How do you grip a surface where greasy side chains sit right beside carboxylates? That was the problem posed by this carrier domain-containing protein from Gammaproteobacteria, whose site mixed methionines and isoleucines with aspartates and glutamate along a helical stretch and an adjoining loop. The binder was a nanobody, numbered here sequentially along the chain. Every structure and binding outcome below came from prediction, and none was measured.

The target sequence: MVNREIVMDYILSCLQDLVKNGVEIKPDSDLVNDLGLESIKVMDLLMMLEDRFDISIPINILLDVKTPAQLMETLLPWLENN

The starting nanobody: QVQLQESGGGLVQAGGSLRLSCAASGNTSGIRIMGWYRQAPGKEREFVAAIARSGRTKYADSVKGRFTISRDNAKNTVYLQMNSLKPEDTAVYYCASDNTGYWGQGTQVTVSS

This is the structural model for those sequences.
């Protein structure tokens, strides 16, 4: 069973690899405006999540996702069927 | 520093195919993902496709089933096979990677009806 803490911890861990050193990463940080992620790095994040949790994430699910917390909440229903 | 060079664009009739290439050079060992974006005149640059080092791919909905991205890790080159081309695919196509501060110069794809 995948829980919220496991998902959030992994998202934040992935962001440590993608975000410039010295930038604080919080669950409510804006991925683009606060963390400076370009579109290609957001796609990298999605693919890391797909690999970690063995799922396929449609790009359109992310239209309203701006923060790590929103990403986690959007993904949880997809993960609960494992 | 990584440099990206796009090639393979051109003029093609609707229903045709093209294969784009993007070669990465320089310090390429840190590249995790490469991909393609496109920009039509008067429009914002939009995502087309990406491929991770693991081989996992993602596609924009507008190209899924028609375009295929692939990677030759030995050459640090990604390819975009574009089939069943439509006039709305007309754009400058840009290669991107997670390890560059630049987009490439782009390669023009023009699809005539």
């Amino acid at each position: 069973m995948v829980n919220r803490e496991i998902v959030m911890d992994y998202i934040l861990s992935c962001l440590q690899d993608l975000v410039k050193n010295g930038v604080e990463i919080k669950p409510d940080s804006d991925l683009v405006n606060d963390l400076g992620l370009e579109s290609i790095k957001v796609m990298d994040l999605l693919m890391m999540l797909e690999d970690r949790f063995d799922i396929s994430i449609p790009i359109n699910i992310l239209l309203d996702v701006k923060t790590p917390a929103q990403l986690m909440e959007t993904l949880l229903p997809w993960l609960e069927n494992n | 520093q990584v440099q990206l060079q796009e090639s393979g664009g051109g003029l093609v009739q609707a229903g045709g195919s093209l294969r784009l290439s993007c070669a990465a050079s320089g310090n390429t060992s840190g590249i995790r993902i490469m991909g393609w974006y496109r920009q039509a005149p008067g429009k914002e640059r939009e995502f087309v496709a990406a491929i991770a080092r693991s081989g996992r791919t993602k596609y924009a909905d507008s190209v899924k089933g028609r375009f295929t991205i692939s990677r030759d890790n030995a050459k640090n080159t990604v390819y975009l096979q574009m089939n069943s081309l439509k006039p709305e695919d007309t754009a400058v196509y840009y290669c991107a990677s997670d390890n560059t501060g630049y987009w490439g110069q782009g390669t023009q794809v023009t699809v005539s009806s």

At the start, the binder's Ile33 lay against the target's Ile40, Met43, Asp44 and Met47, with framework residues Tyr37 and Phe47 adding aromatic packing. Salt bridges ran from the binder's Arg32 to Asp44, Arg56 to Glu50 and Asp51, and Lys58 to Glu50. Its Asp98 sat near the target's like-charged Asp44. Each variant was compared with the parent sequence, meaning the best design up to that point.

Introducing Thr28Glu and Ser54Pro raised the predicted affinity, and both were kept. Position 28 in CDR1 made no steady contact either way, while the CDR2 proline gave up serine's hydrogen bond to the target's Asp51. The contacts did not explain the gain.

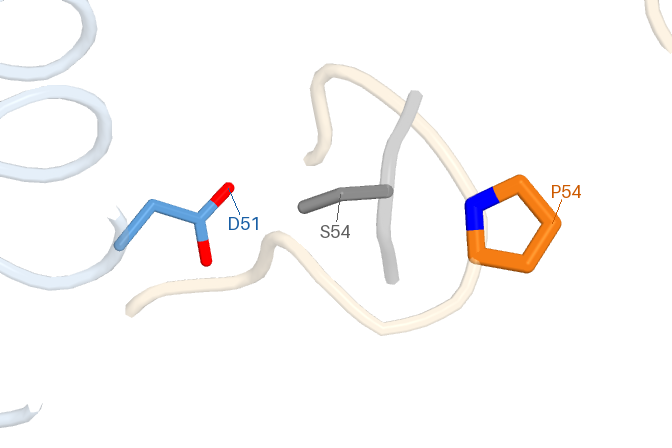
Ser54Pro beside the target's Asp51, with the old side chain gray, the new one orange and target residues blue. Throughout, dashed lines are the polar contacts of just the one model drawn; some don't hold up in repeat predictions, and the text doesn't count them.

When the binder took on Ala52Phe, its predicted engagement was severely impaired. This CDR2 alanine had only grazed the target's Asp44 and Met47, and with phenylalanine no reliable pose emerged. The ring may have been too bulky for that docking arrangement.

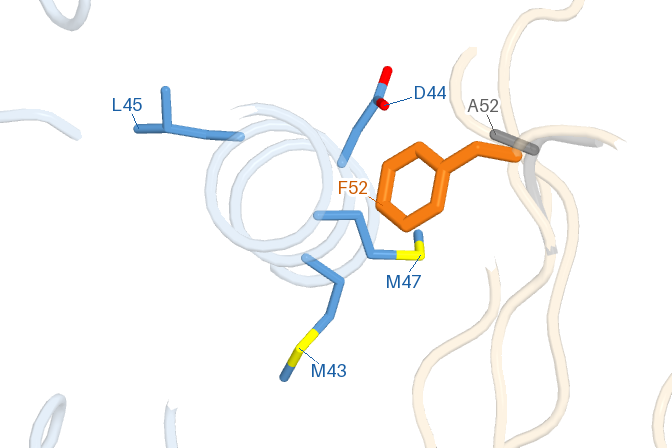
Ala52Phe laid onto the earlier pose, near the target's Met43, Asp44, Leu45 and Met47.

Ser97Gly rendered the binder less potent in the prediction. Both residues merely brushed the target's Glu38 and Ile40, so the contacts offered no reason, though glycine may have loosened the base of CDR3.

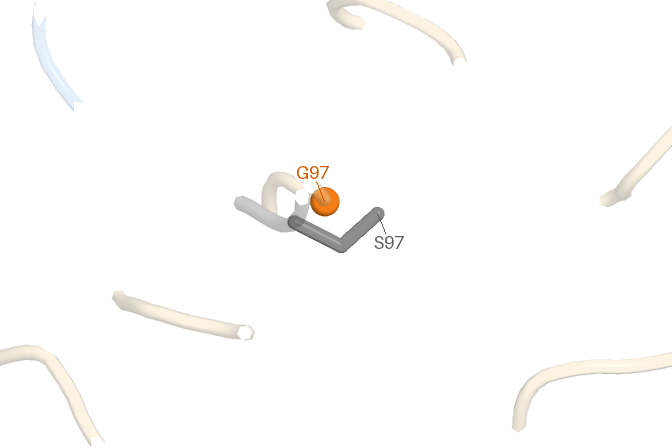
Ser97Gly, with no target residue close enough to be drawn.

With Ile33Leu, Thr57Asp and Ser97Asn in place, computed binding was weaker than for the parent sequence. Leucine kept isoleucine's partners, position 57 still skimmed the target's Met47, and Asn97 lost a faint touch on Glu38. The binder even gained packing on Met43 and Met48, leaving no obvious culprit.

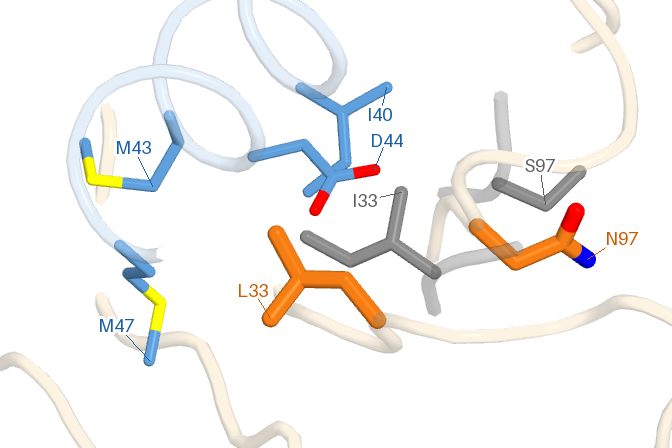
Ile33Leu and Ser97Asn with the target's Ile40, Met43, Asp44 and Met47.

As for Ser29Asp with Ala52Phe, predicted binding got much worse, with no dependable pose. Ser29 in CDR1 had made no steady contact, and the aspartate evidently did not rescue the phenylalanine.

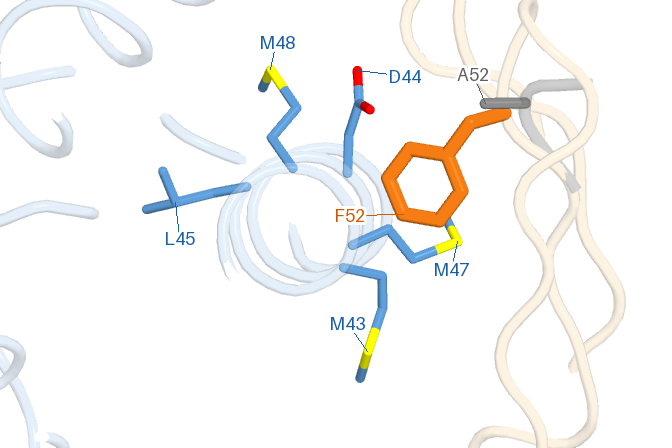
Ala52Phe laid onto the earlier pose, near the target's Met43, Asp44, Met47 and Met48.

Introducing Ala52Phe with Asn99Pro sharply lowered the predicted affinity. The binder settled into a shifted pose, with Phe52 against the target's Met47 and Asp51, and Pro99 grazing Lys41 and Asp44, which asparagine had not steadily reached. The binder's Arg56 gained a salt bridge to Asp54, but its Tyr37 lost a hydrogen bond to the Ile40 backbone. Finding room for the ring was apparently not enough.

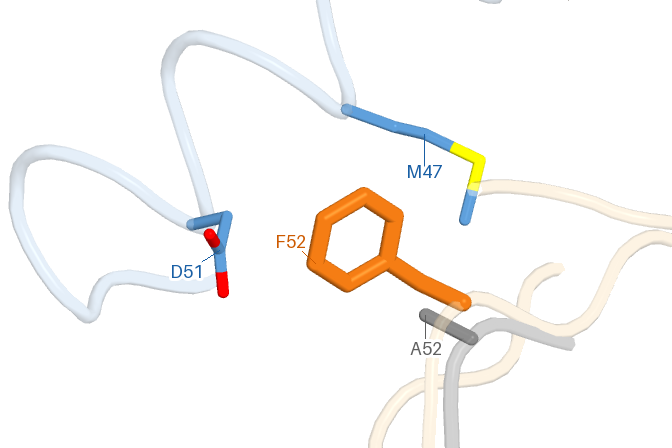
Ala52Phe near the target's Met47 and Asp51, with the old binder laid onto the new pose.

When the binder took on Ala52Phe, Asp98Ile and Asn99Pro, its predicted engagement was enhanced, and this became the parent sequence. The pose shifted, placing Phe52 on the target's Met47, Glu50 and Asp51, and Pro99 on Asp44 and Met48. Where Asp98 had rested against the target's Lys41, Ile98 packed on Asp44 and Met47. The binder's Arg32 moved its salt bridge from Asp44 to Asp51, and its Ile33 left Ile40 and Met43 while gaining Asp51.

Only Asp98Ile separated this variant from the previous one, so it made the difference in this background. It probably helped by removing a negative charge from an acidic neighborhood and offering methionine a hydrophobic partner.

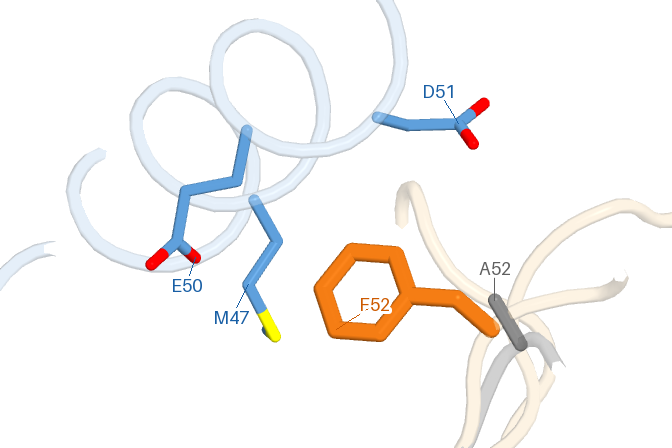
Ala52Phe near the target's Met47, Glu50 and Asp51, with the old binder laid onto the new pose.

Arg56Met with Lys58Arg rendered the binder less potent in the model. Methionine still packed on the target but lost arginine's salt bridge to Asp54 and hydrogen bond to the target's Ser56. Arg58 kept lysine's bonds to Glu50 and the Ile57 backbone but lost the packing on Ile59. Either change could have been responsible, and new salt bridges from the binder's Arg53 did not compensate.

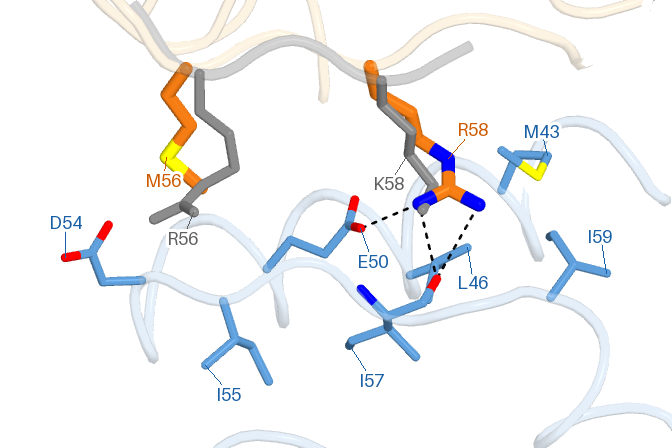
Lys58Arg and Arg56Met with the target's Glu50, Asp54, Ile55, Ile57 and Ile59.

With Arg32Lys and Pro99Lys in place, predicted binding was far weaker than for the parent sequence. Lys32 hardly reached the target's Asp51, losing the salt bridge despite keeping the charge. Lys99 held on to Met48 but not Asp44. Shorter reach in CDR1 and lost rigidity in CDR3 were both plausible causes.

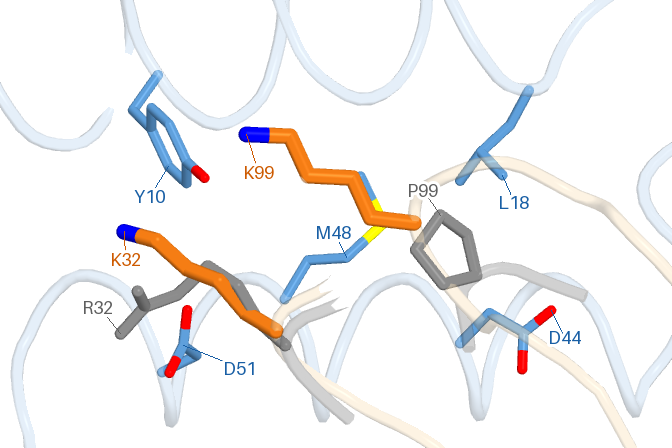
Pro99Lys and Arg32Lys with the target's Asp44, Met48 and Asp51.

When it came to Arg32His, Ile98Met and Pro99Tyr, modelled binding got much worse, and no trustworthy pose was found. Together they replaced the binder's salt bridge partner for Asp51 and both CDR3 residues packing around Asp44, so the blame could not be divided.

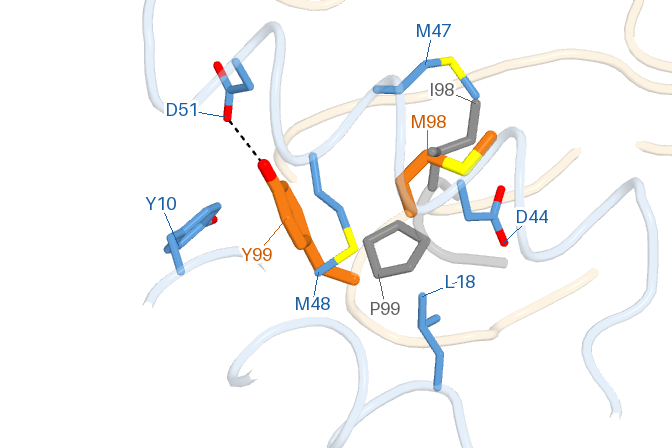
Pro99Tyr and Ile98Met with the target's Asp44, Met47, Met48 and Asp51.

Introducing Pro54Lys and Ile98Tyr greatly lowered the predicted affinity. Lys54 lost proline's light touch on the target's Asp51. Tyr98 kept isoleucine's partners and added a hydrogen bond to Asp44, but the binder's Lys58 slipped from Met47 to Met43, and its Pro99 came off Met48.

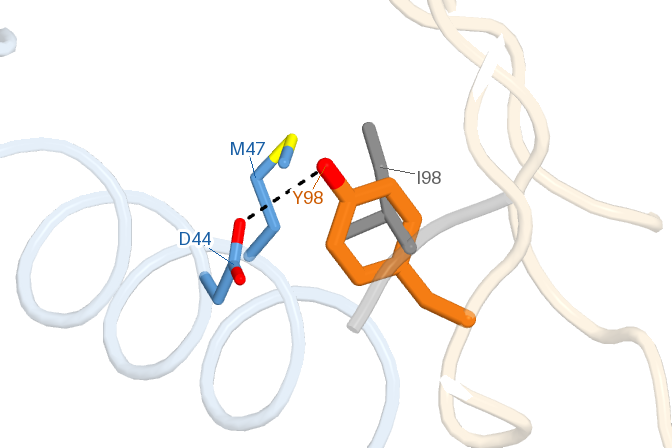
Ile98Tyr with the target's Asp44 and Met47.

When the binder took on Ile98Tyr alone, its predicted engagement was again badly impaired. The hydrogen bond to the target's Asp44 appeared, and the same neighbors lost their packing on Met47 and Met48. Tyrosine was thus enough to do the damage, probably because its larger ring displaced the packing around it.

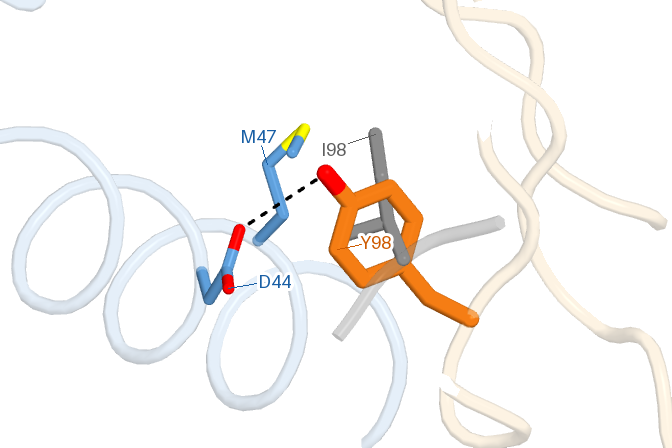
Ile98Tyr as a single change, beside the target's Asp44 and Met47.

Pro54Lys with Arg56Leu rendered the binder less potent, by prediction. Lys54 only skirted the target's Asp54, while Leu56 packed on the target's Ser56 and gave up the salt bridge to Asp54. As with methionine, a neutral residue at 56 accompanied a loss, although neither was tested alone.

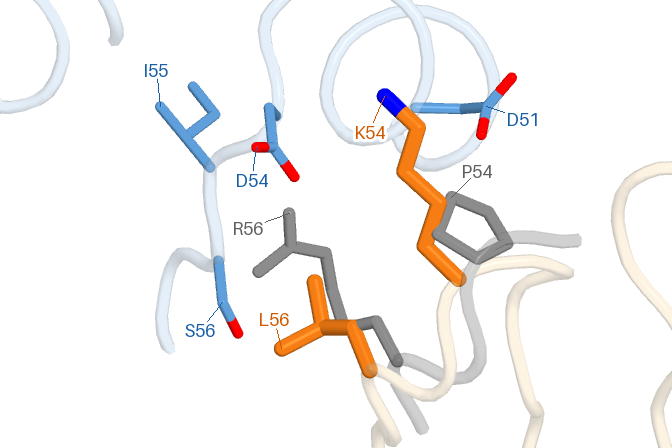
Arg56Leu and Pro54Lys with the target's Asp51, Asp54, Ile55 and Ser56.

With Arg56Lys in place, computed binding was about the same as for the parent sequence, which was retained. Lysine kept the salt bridge to the target's Asp54 and hydrogen-bonded to the backbone of Glu50 and Ile55. This suggested that positive charge mattered more here than arginine's particular shape.

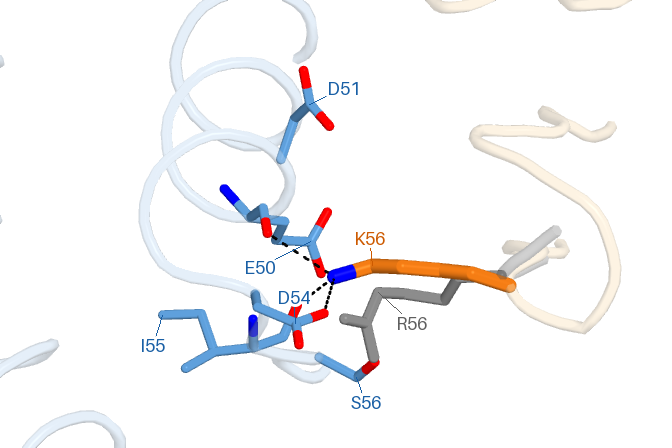
Arg56Lys with the target's Glu50, Asp54, Ile55 and Ser56.

As for Gly101Arg, predicted binding got better, and the change was carried forward. Neither residue made steady contact from this CDR3 position. Long-range attraction to the acidic target or a less flexible loop might have helped, but the contacts could not say.

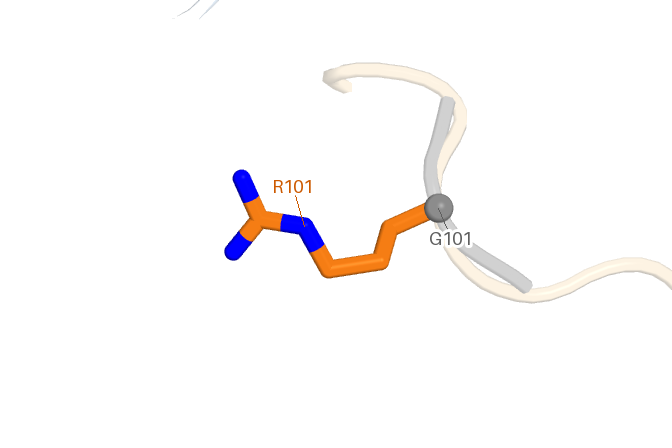
Gly101Arg, with no target residue close enough to be drawn.

Introducing Lys58Thr and Pro99Leu lowered the predicted affinity drastically and left no credible pose. Lys58 had packed along the target's Met47 and Ile59 while bonding to Glu50 and the Ile57 backbone, a span that short, neutral threonine was unlikely to cover. Losing proline's fit against Asp44 and Met48 could also have contributed.

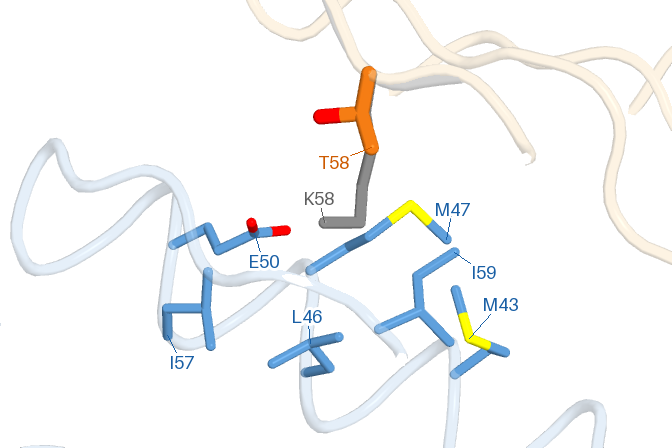
Lys58Thr laid onto the earlier pose, near the target's Met47, Glu50, Ile57 and Ile59.

When the binder took on Ser29Asp, its predicted engagement was preserved. Neither side chain steadily touched the target, which probably explained why the extra negative charge was tolerated. The change was not kept.

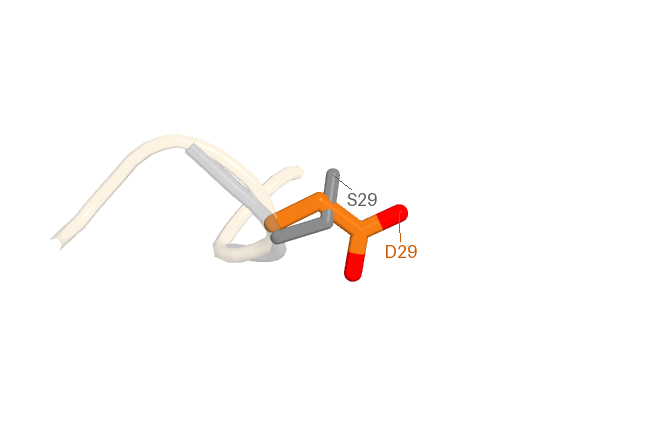
Ser29Asp, with no target residue close enough to be drawn.

Glu28Ile, Ser29Asp and Pro54Gly rendered the binder neither more nor less potent in the model, so the parent sequence stayed. Both CDR1 positions remained clear of the target, and glycine gave up only a glancing contact with its Asp51.

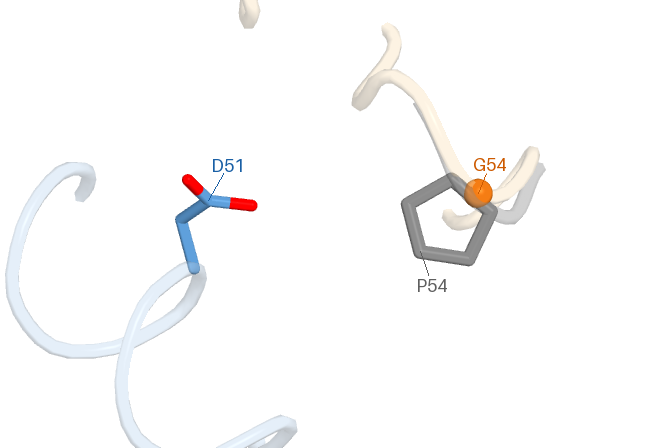
Pro54Gly near the target's Asp51.

With just Ser29Asp and Pro54Gly in place, predicted binding again roughly matched the parent sequence. Neither new residue held a steady contact, suggesting that proline at 54 was dispensable in this pose.

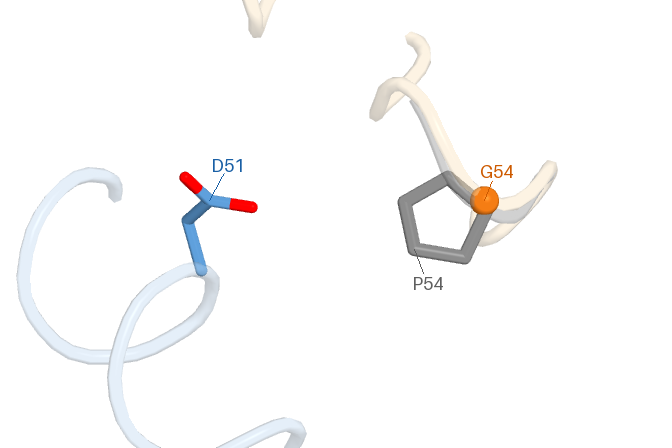
Pro54Gly in the two-change variant, near the target's Asp51.

The best design was therefore the Gly101Arg variant, which also carried Thr28Glu, Ala52Phe, Ser54Pro, Asp98Ile and Asn99Pro. It was predicted to bind far better than the starting nanobody, with a confidently modelled interface.

Its sequence: QVQLQESGGGLVQAGGSLRLSCAASGNESGIRIMGWYRQAPGKEREFVAAIFRPGRTKYADSVKGRFTISRDNAKNTVYLQMNSLKPEDTAVYYCASIPTRYWGQGTQVTVSS

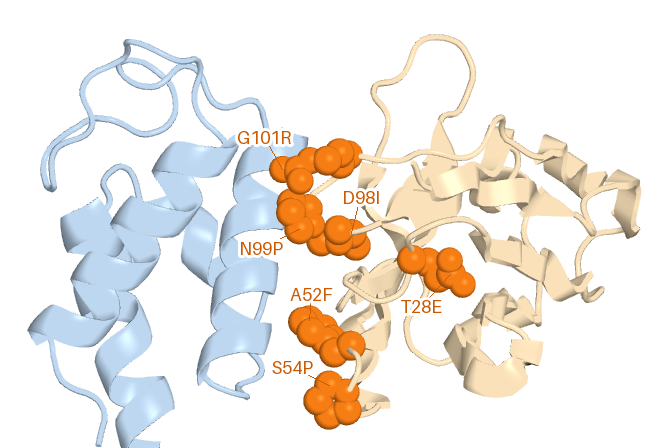
The final complex, with the target pale blue, the binder pale orange and side chains that differ from the start as orange spheres.

Overall, the predictions favored hydrophobic cover for the target's Met47, supplied by the binder's Ile33, Phe47, Phe52 and Ile98, with Pro99 against Asp44 and Met48. Phe52 fared well only alongside Ile98 and Pro99. The binder's Tyr37, Arg45 and Trp103 packed on the target's Ile40, and its Thr100 hydrogen-bonded to Asp44, although these positions were never varied.

Around that core, the predictions favored long, positive side chains: Arg32 for the target's Asp51, arginine or lysine at 56 for Asp54, and Lys58 for Glu50. Arg101 helped without steady contact, while binder positions 28, 29 and 54 tolerated the late substitutions. The choices to avoid were tyrosine at 98, aspartate there alongside Phe52 and Pro99, and glycine at 97. Neutral residues at 56 and replacements of Arg32, Lys58 or Pro99 also fared poorly, though only ever tested with other changes.